Biochemist: What surface does this nanobody cover on its target, the restriction endonuclease type IV Mrr domain-containing protein from Atopobium minutum?

Target: MSRQRAKGTRFETAIVRWLCSRTNNDGSTIYRKALSGMRDTGDIHIEAHGMIGIIEAKDHKQVAHALVERWQGQTIAERNNAHAEFGLLVIHTAGCGATEKSPTFGRNVVRMTLRDLSRISSAVIRIDGHEDSLWVQITLDDLLTLLED

Starting nanobody: QVQLQESGGGLVQAGGSLRLSCAASGNTSNIYAMGWYRQAPGKERELVASIDIFGYTNYADSVKGRFTISRDNAKNTVYLQMNSLKPEDTAVYYCAAVEFIPGLRGGRKVVVSFYWGQGTQVTVSS

Computed backbone of the complex, before any changes:
Amino acid sequence: MSRQRAKGTRFETAIVRWLCSRTNNDGSTIYRKALSGMRDTGDIHIEAHGMIGIIEAKDHKQVAHALVERWQGQTIAERNNAHAEFGLLVIHTAGCGATEKSPTFGRNVVRMTLRDLSRISSAVIRIDGHEDSLWVQITLDDLLTLLED
Amino acid sequence: QVQLQESGGGLVQAGGSLRLSCAASGNTSNIYAMGWYRQAPGKERELVASIDIFGYTNYADSVKGRFTISRDNAKNTVYLQMNSLKPEDTAVYYCAAVEFIPGLRGGRKVVVSFYWGQGTQVTVSS
Repeated sequence: MSRQRAKGTRFETAIVRWLCSRTNNDGSTIYRKALSGMRDTGDIHIEAHGMIGIIEAKDHKQVAHALVERWQGQTIAERNNAHAEFGLLVIHTAGCGATEKSPTFGRNVVRMTLRDLSRISSAVIRIDGHEDSLWVQITLDDLLTLLED
Repeated sequence: QVQLQESGGGLVQAGGSLRLSCAASGNTSNIYAMGWYRQAPGKERELVASIDIFGYTNYADSVKGRFTISRDNAKNTVYLQMNSLKPEDTAVYYCAAVEFIPGLRGGRKVVVSFYWGQGTQVTVSS
């Protein structure tokens, strides 16, 4: 396993552990997915409000704007491959911890389309069919609020 | 409330350029993203370009390489530079702003609101 792959695997595991511990989830609805040989379906399976979602997790030394845009496209493709209702891109953020024990782990960012946000939140929004191309950024701490609501 | 004021539309020949401006006013502290949509007669409103507070942009395929969205970091004002205009770019162009307030655990719920300007006509003659 390459050092980059091992680093990404540790970050995926940290996300699952952190989410489960903060939501009292036993791992039945938030867990790491097995590797697929044919199509990538994301790193983590997650269920919220009766809907199935995926999480794509990225832990890189340098996070250029164009790389995030590429990861956003990957997240949508993986959501569609998994037949999931929403897709989340979690990025290890500079200055935040990469392990679930870090006091700053909750500050790591989550990016998702506005359409997918509307599926997992109680927010009042108007959807006119164009919000799939709009991306929002929140934190893992904010995601907990969406999961609990 | 957020109010949006567009300017810069007009009539231009094909191959020409225009620059649209949109200023947000009112309670702008939670504006997360701004952008441009357009609607031609008989068609649905479509995204043209958007930019968020982190600088991430998104463009419709039909305008990539010709249009550039930008934001004044000190102001809630966005610009759309439209180059190499084609007759099919003829539409009413609407500024949009997205207000986004992340939720807090045990407290404030997530709030998302769309605000629209009144629109500005862009006409590209052949």

Structural biologist: A patch of helices, strands and loops, mostly near the C-terminus, mixing hydrophobic and charged side chains. Structures and outcomes alike come from computer prediction, not measurement. Numbering is sequential along each chain, not by an antibody scheme.

Biochemist: Take Tyr56→Gly + Val110→Ser in the nanobody. What do the original residues touch?

Structural biologist: Tyr56 in CDR2 rests against target His65, Val68 and Arg111, and Val110 in CDR3 against target Leu146. The pair is expected to enhance affinity and becomes the running best. The pose shifts, Gly56 makes no lasting contact, and Ser110 hydrogen-bonds to target Asp149 through side chain and backbone. Those bonds may outweigh the lost packing, though neither substitution is isolated.

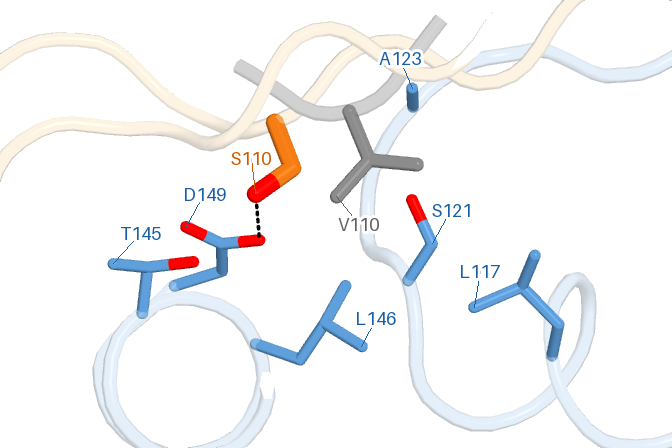
Val110→Ser near target Leu146 and Asp149, with the old side chain gray, the new one orange and target residues blue. These views use one predicted model apiece and draw its polar contacts as dashes; some don't hold up in repeat predictions, and the text doesn't count them.

Biochemist: What about Phe54→Leu + Val98→Leu?

Structural biologist: Phe54 in CDR2 lies against target Gln137, and Val98 in CDR3 against target Leu114. Affinity is expected to fall sharply, and no reliable complex emerges. Both replacements are hydrophobic, so shape may matter at one or both sites.

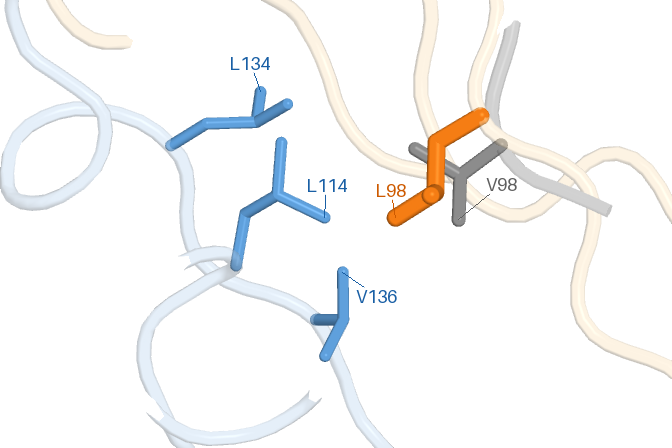
Val98→Leu beside target Leu114, Leu134 and Val136.

Biochemist: And Asn58→Gln + Phe100→Tyr?

Structural biologist: Asn58 in CDR2 hydrogen-bonds to target Arg111, while Phe100 in CDR3 contacts target Ile138, Asp142 and Leu146. This variant is expected to reduce affinity greatly. Gln58 bonds instead to the backbone of target Ser133 and Trp135, and Tyr100 keeps only Ile138. Either loss could be responsible.

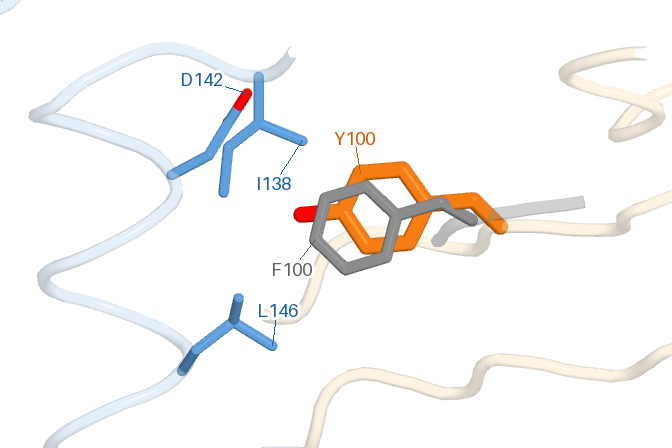
Phe100→Tyr with target Ile138, Asp142 and Leu146.

Biochemist: How does Ser110→Asn fare?

Structural biologist: Ser110 holds target Asp149. A large drop in affinity is expected. Asn110 bonds to target Thr145 and touches Leu146 but releases Asp149, suggesting that the larger amide fits less well than a small hydroxyl.

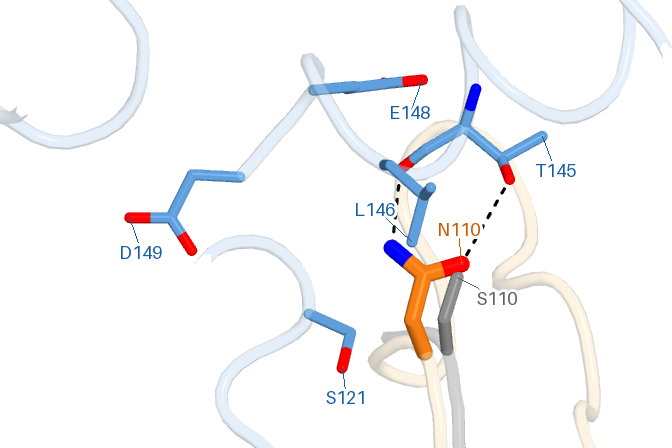
Ser110→Asn near target Thr145, Leu146 and Asp149.

Biochemist: What happens with Phe54→Asn + Val98→Gly?

Structural biologist: These again replace the partners of target Gln137 and Leu114, and are expected to reduce affinity substantially. Both new residues only graze the target, so lost packing probably contributes.

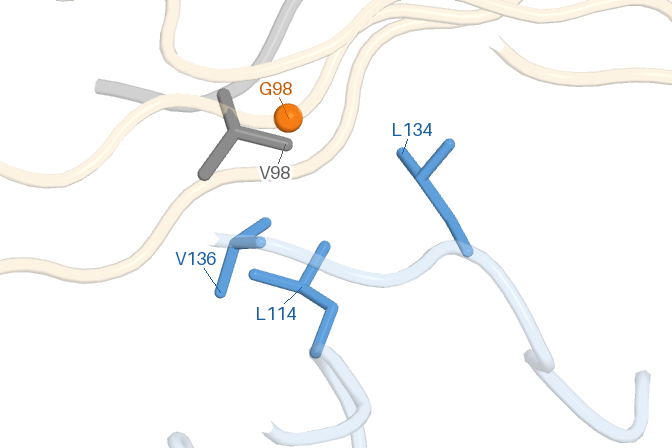
Val98→Gly beside target Leu114, Leu134 and Val136.

Biochemist: And Ser110→Tyr + Phe114→Tyr?

Structural biologist: Ser110 bonds to target Asp149, and the nanobody's Phe114, in CDR3, meets the target's Leu114 and Ile127. Expected affinity is far lower, with no dependable binding geometry. A ring may crowd position 110, or a hydroxyl may suit the hydrophobic surroundings of 114 poorly.

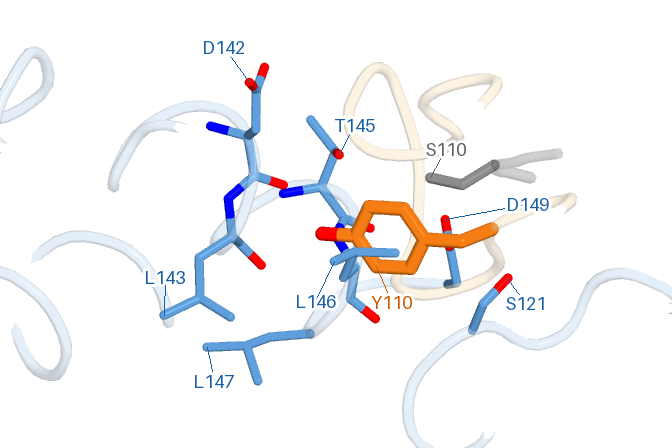
Ser110→Tyr, overlaid on the earlier design's pose, near target Thr145, Leu146 and Asp149.

Biochemist: What of Asn58→Asp + Lys109→Phe?

Structural biologist: Asn58 bonds to target Arg111, and Lys109 in CDR3 leans on target Ser122. The pair is expected to reduce affinity markedly, and the model cannot place the nanobody with confidence. Aspartate might seem a natural partner for arginine, but its effect cannot be separated from replacing the lysine.

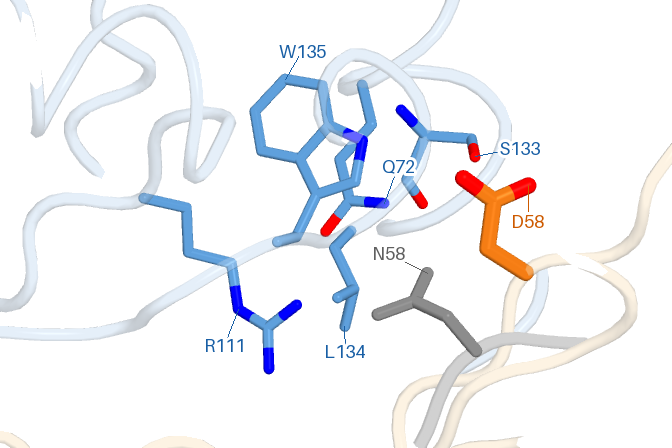
Asn58→Asp near target Gln72, Arg111 and Trp135.

Biochemist: How about Phe114→Trp?

Structural biologist: The phenyl ring sits against target Leu114 and Ile127. Enlarging it is expected to reduce affinity steeply, and leaves no trustworthy pose. The indole is probably too bulky.

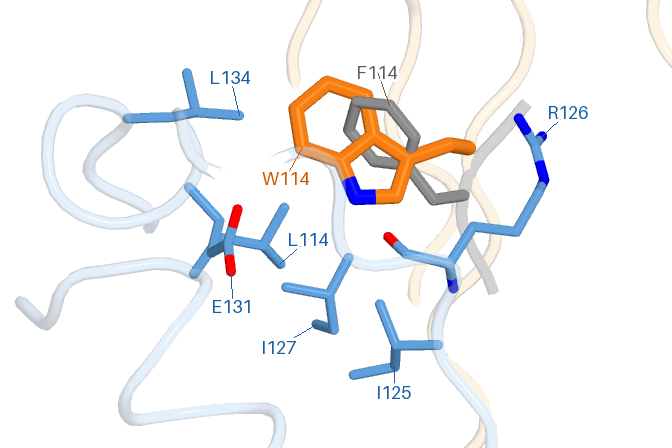
Phe114→Trp among target Leu114, Ile127 and Leu134.

Biochemist: And Val112→Met + Phe114→Tyr?

Structural biologist: Val112 in CDR3 contacts target Leu117 and Ile125, next to Phe114's partners, Leu114 and Ile127. Much weaker affinity is expected, again without a settled complex. Both side chains lengthen, possibly overfilling this hydrophobic patch.

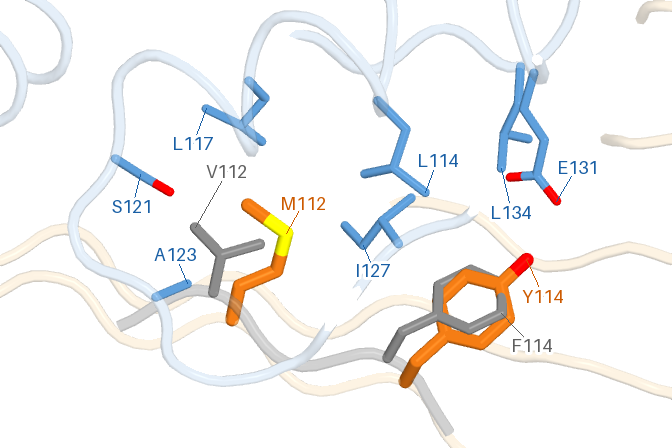
Val112→Met + Phe114→Tyr near target Leu114, Leu117 and Ile127.

Biochemist: What does Asn58→Val + Ser110→Asn do?

Structural biologist: It replaces the hydrogen-bonding partners of target Arg111 and Asp149, and is expected to reduce affinity considerably. Val58 merely brushes target Ser133. Asn110 bonds to both Thr145 and Asp149 here, yet asparagine fares badly alone too, so extra hydrogen bonds need not mean a better design.

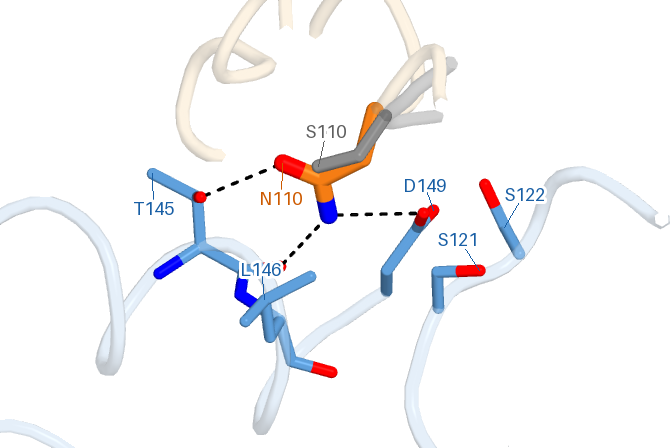
Ser110→Asn with target Thr145, Leu146 and Asp149.

Biochemist: And Val112→Met by itself?

Structural biologist: Val112 nestles against target Leu117 and Ile125. This substitution alone is expected to reduce affinity sharply, with no credible pose. The site appears to prefer a short, branched side chain to a long, flexible one.

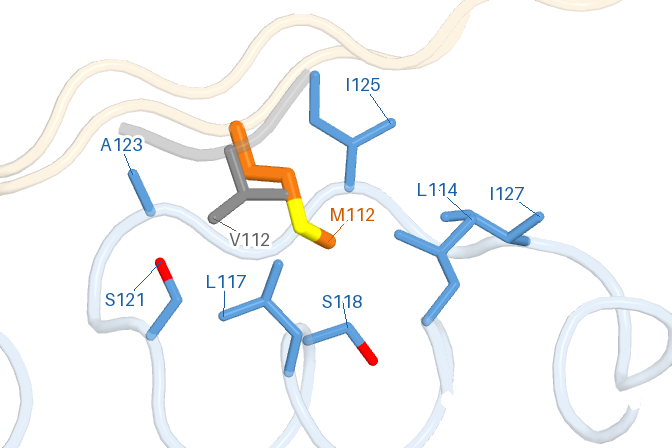
Val112→Met beside target Leu117 and Ile125.

Biochemist: What about Gly103→Ser + Val111→Gln?

Structural biologist: Both lie in CDR3, with Gly103 skimming target Thr145 and Val111 skimming Ala123. The expectation is a major loss of affinity. Ser103 makes little contact, Gln111 settles against Ala123, and the nanobody's Arg105 stops packing against target Glu148. The loop may be disturbed, but the contacts give no clear explanation.

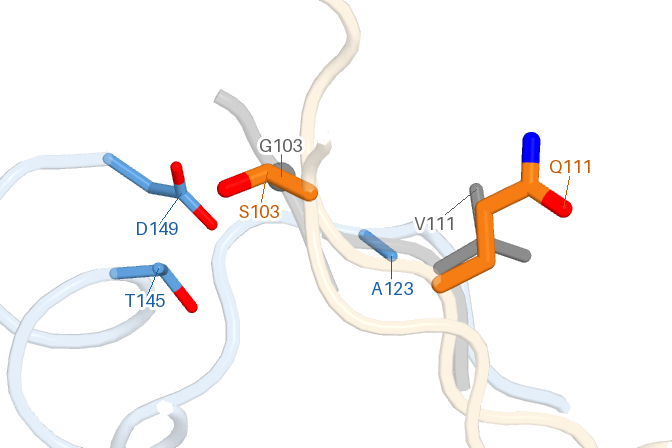
Gly103→Ser + Val111→Gln near target Ala123, Thr145 and Asp149.

Biochemist: And Val111→Leu + Phe114→Val?

Structural biologist: Val111 lightly touches target Ala123, while Phe114 reaches target Leu114 and Ile127. Together they are expected to reduce affinity greatly. Leu111 adds no real contact, and Val114 keeps only target Leu114. Valine may be too short, though position 111 could also be responsible.

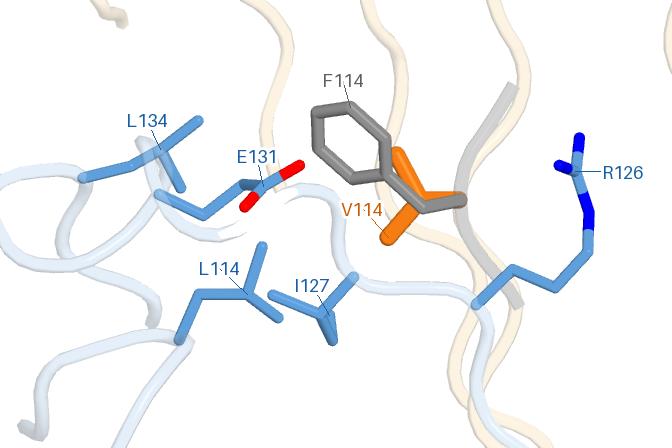
Phe114→Val among target Leu114, Ile127 and Leu134.

Biochemist: How does Asn58→Ile do?

Structural biologist: Asn58 supplies the hydrogen bond to target Arg111. Affinity is expected to drop a long way. Ile58 rests on target Trp135 but cannot make that bond, and neighboring Thr57 loses its backbone bond to target His65. The added packing apparently does not compensate.

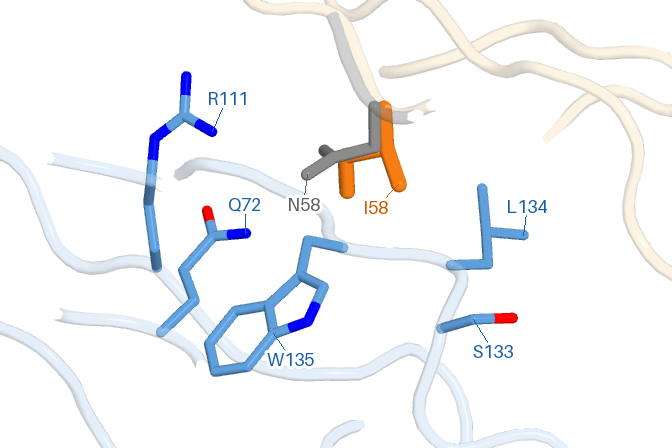
Asn58→Ile near target Arg111 and Trp135.

Biochemist: And Gly103→Leu?

Structural biologist: Gly103 only just reaches target Thr145. Leucine is expected to reduce affinity severely, and the complex becomes uncertain. There may be no room for a side chain, or the loop may need glycine's backbone freedom.

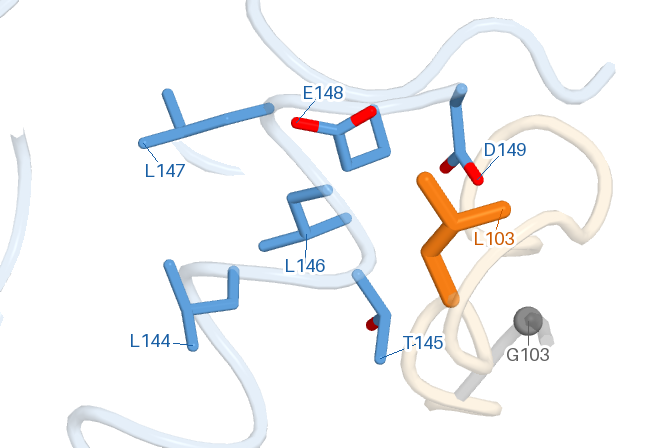
Gly103→Leu, overlaid on the earlier design's pose, near target Thr145, Glu148 and Asp149.

Biochemist: What about Phe114→Leu?

Structural biologist: Phe114 contacts target Leu114 and Ile127. This substitution is expected to enhance affinity and joins the running best. The leucine keeps contact with target Leu114, and the nanobody's Ser50 now meets target Leu134. A somewhat smaller hydrophobic side chain may let the surfaces seat more closely.

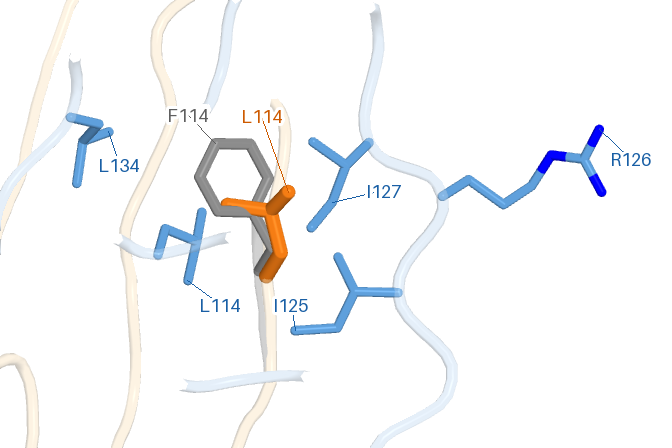
Phe114→Leu among target Leu114, Ile127 and Leu134.

Biochemist: And Ser50→Asn + Val98→Asp?

Structural biologist: Ser50 in CDR2 touches target Leu134, and Val98 touches target Leu114 and Leu134. Compared with the new running best, affinity is expected to be far lower, and no pose is convincing. Burying a charge against leucines is probably costly, although Asn50 may contribute.

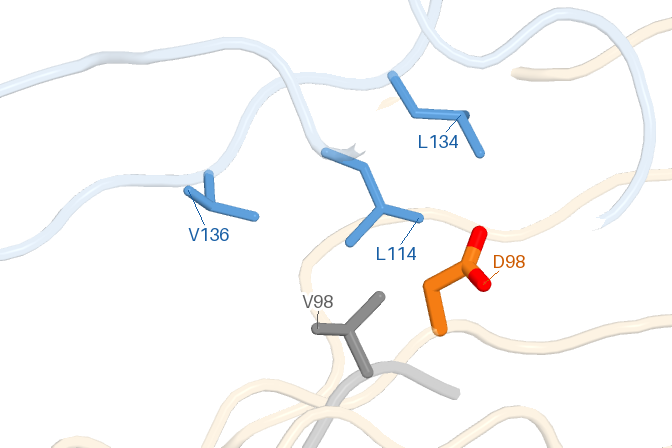
Val98→Asp beside target Leu114, Leu134 and Val136.

Biochemist: What happens with Ala33→Val + Gly56→Phe?

Structural biologist: Ala33 in CDR1 grazes target Leu134, Trp135 and Val136, and Gly56 grazes target His65. The pair is expected to enhance affinity and is carried forward. Val33 packs against Val136, Phe56 covers target His65, Val68 and Arg111 as tyrosine once did, and Thr57 hydrogen-bonds to His65. Filling these spaces plausibly outweighs the contacts Tyr37 and Ser50 lose with target Leu134, but the credit cannot be divided.

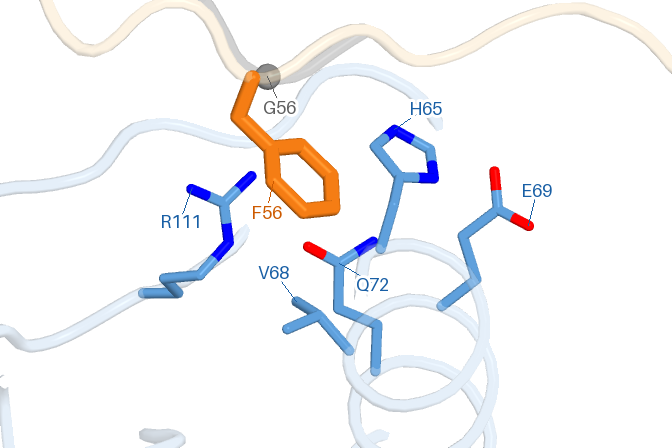
Gly56→Phe against target His65, Val68 and Arg111.

Biochemist: Which design is best overall?

Structural biologist: That one. It differs from the start by Ala33→Val + Tyr56→Phe + Val110→Ser + Phe114→Leu, has a confidently modelled interface, and is expected to have much higher affinity.

Final nanobody: QVQLQESGGGLVQAGGSLRLSCAASGNTSNIYVMGWYRQAPGKERELVASIDIFGFTNYADSVKGRFTISRDNAKNTVYLQMNSLKPEDTAVYYCAAVEFIPGLRGGRKSVVSLYWGQGTQVTVSS

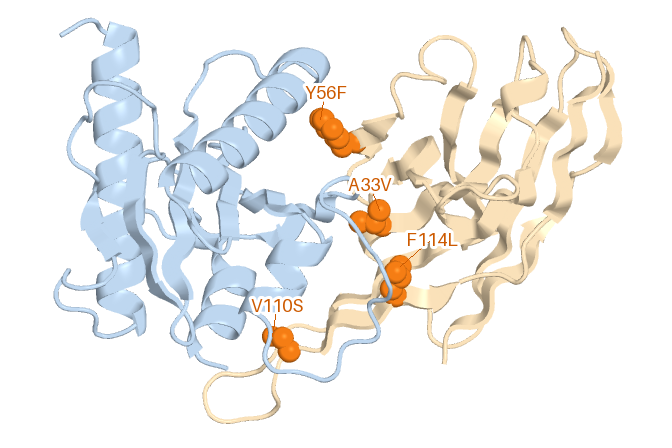
The whole final complex, with the target pale blue, the nanobody pale orange and side chains that differ from the start as orange spheres.

Biochemist: So what does this target want from a binder?

Structural biologist: The predictions favor closely fitted hydrophobic side chains in CDR3: Val98, Val112 and Leu114 on the patch around target Leu114, Leu117 and Ile127, and Phe100 on target Ile138 and Leu146. Alongside, the favored design places Val33 on target Val136, Phe54 on Gln137, and Phe56 on His65, Val68 and Arg111, though these are never changed singly.

Polar contacts flank this packing. The predictions favor a small hydroxyl at 110 for target Asp149, and keeping Asn58 and Gly103. The nanobody's Asp52, Lys64 and Arg105 also form modelled salt bridges with target Arg111, Glu69 and Glu148, respectively.

They argue against extra bulk at nanobody positions 103, 110, 112 and 114, against trading Asn58's polarity for hydrophobic packing, and, more tentatively, against charge at 98.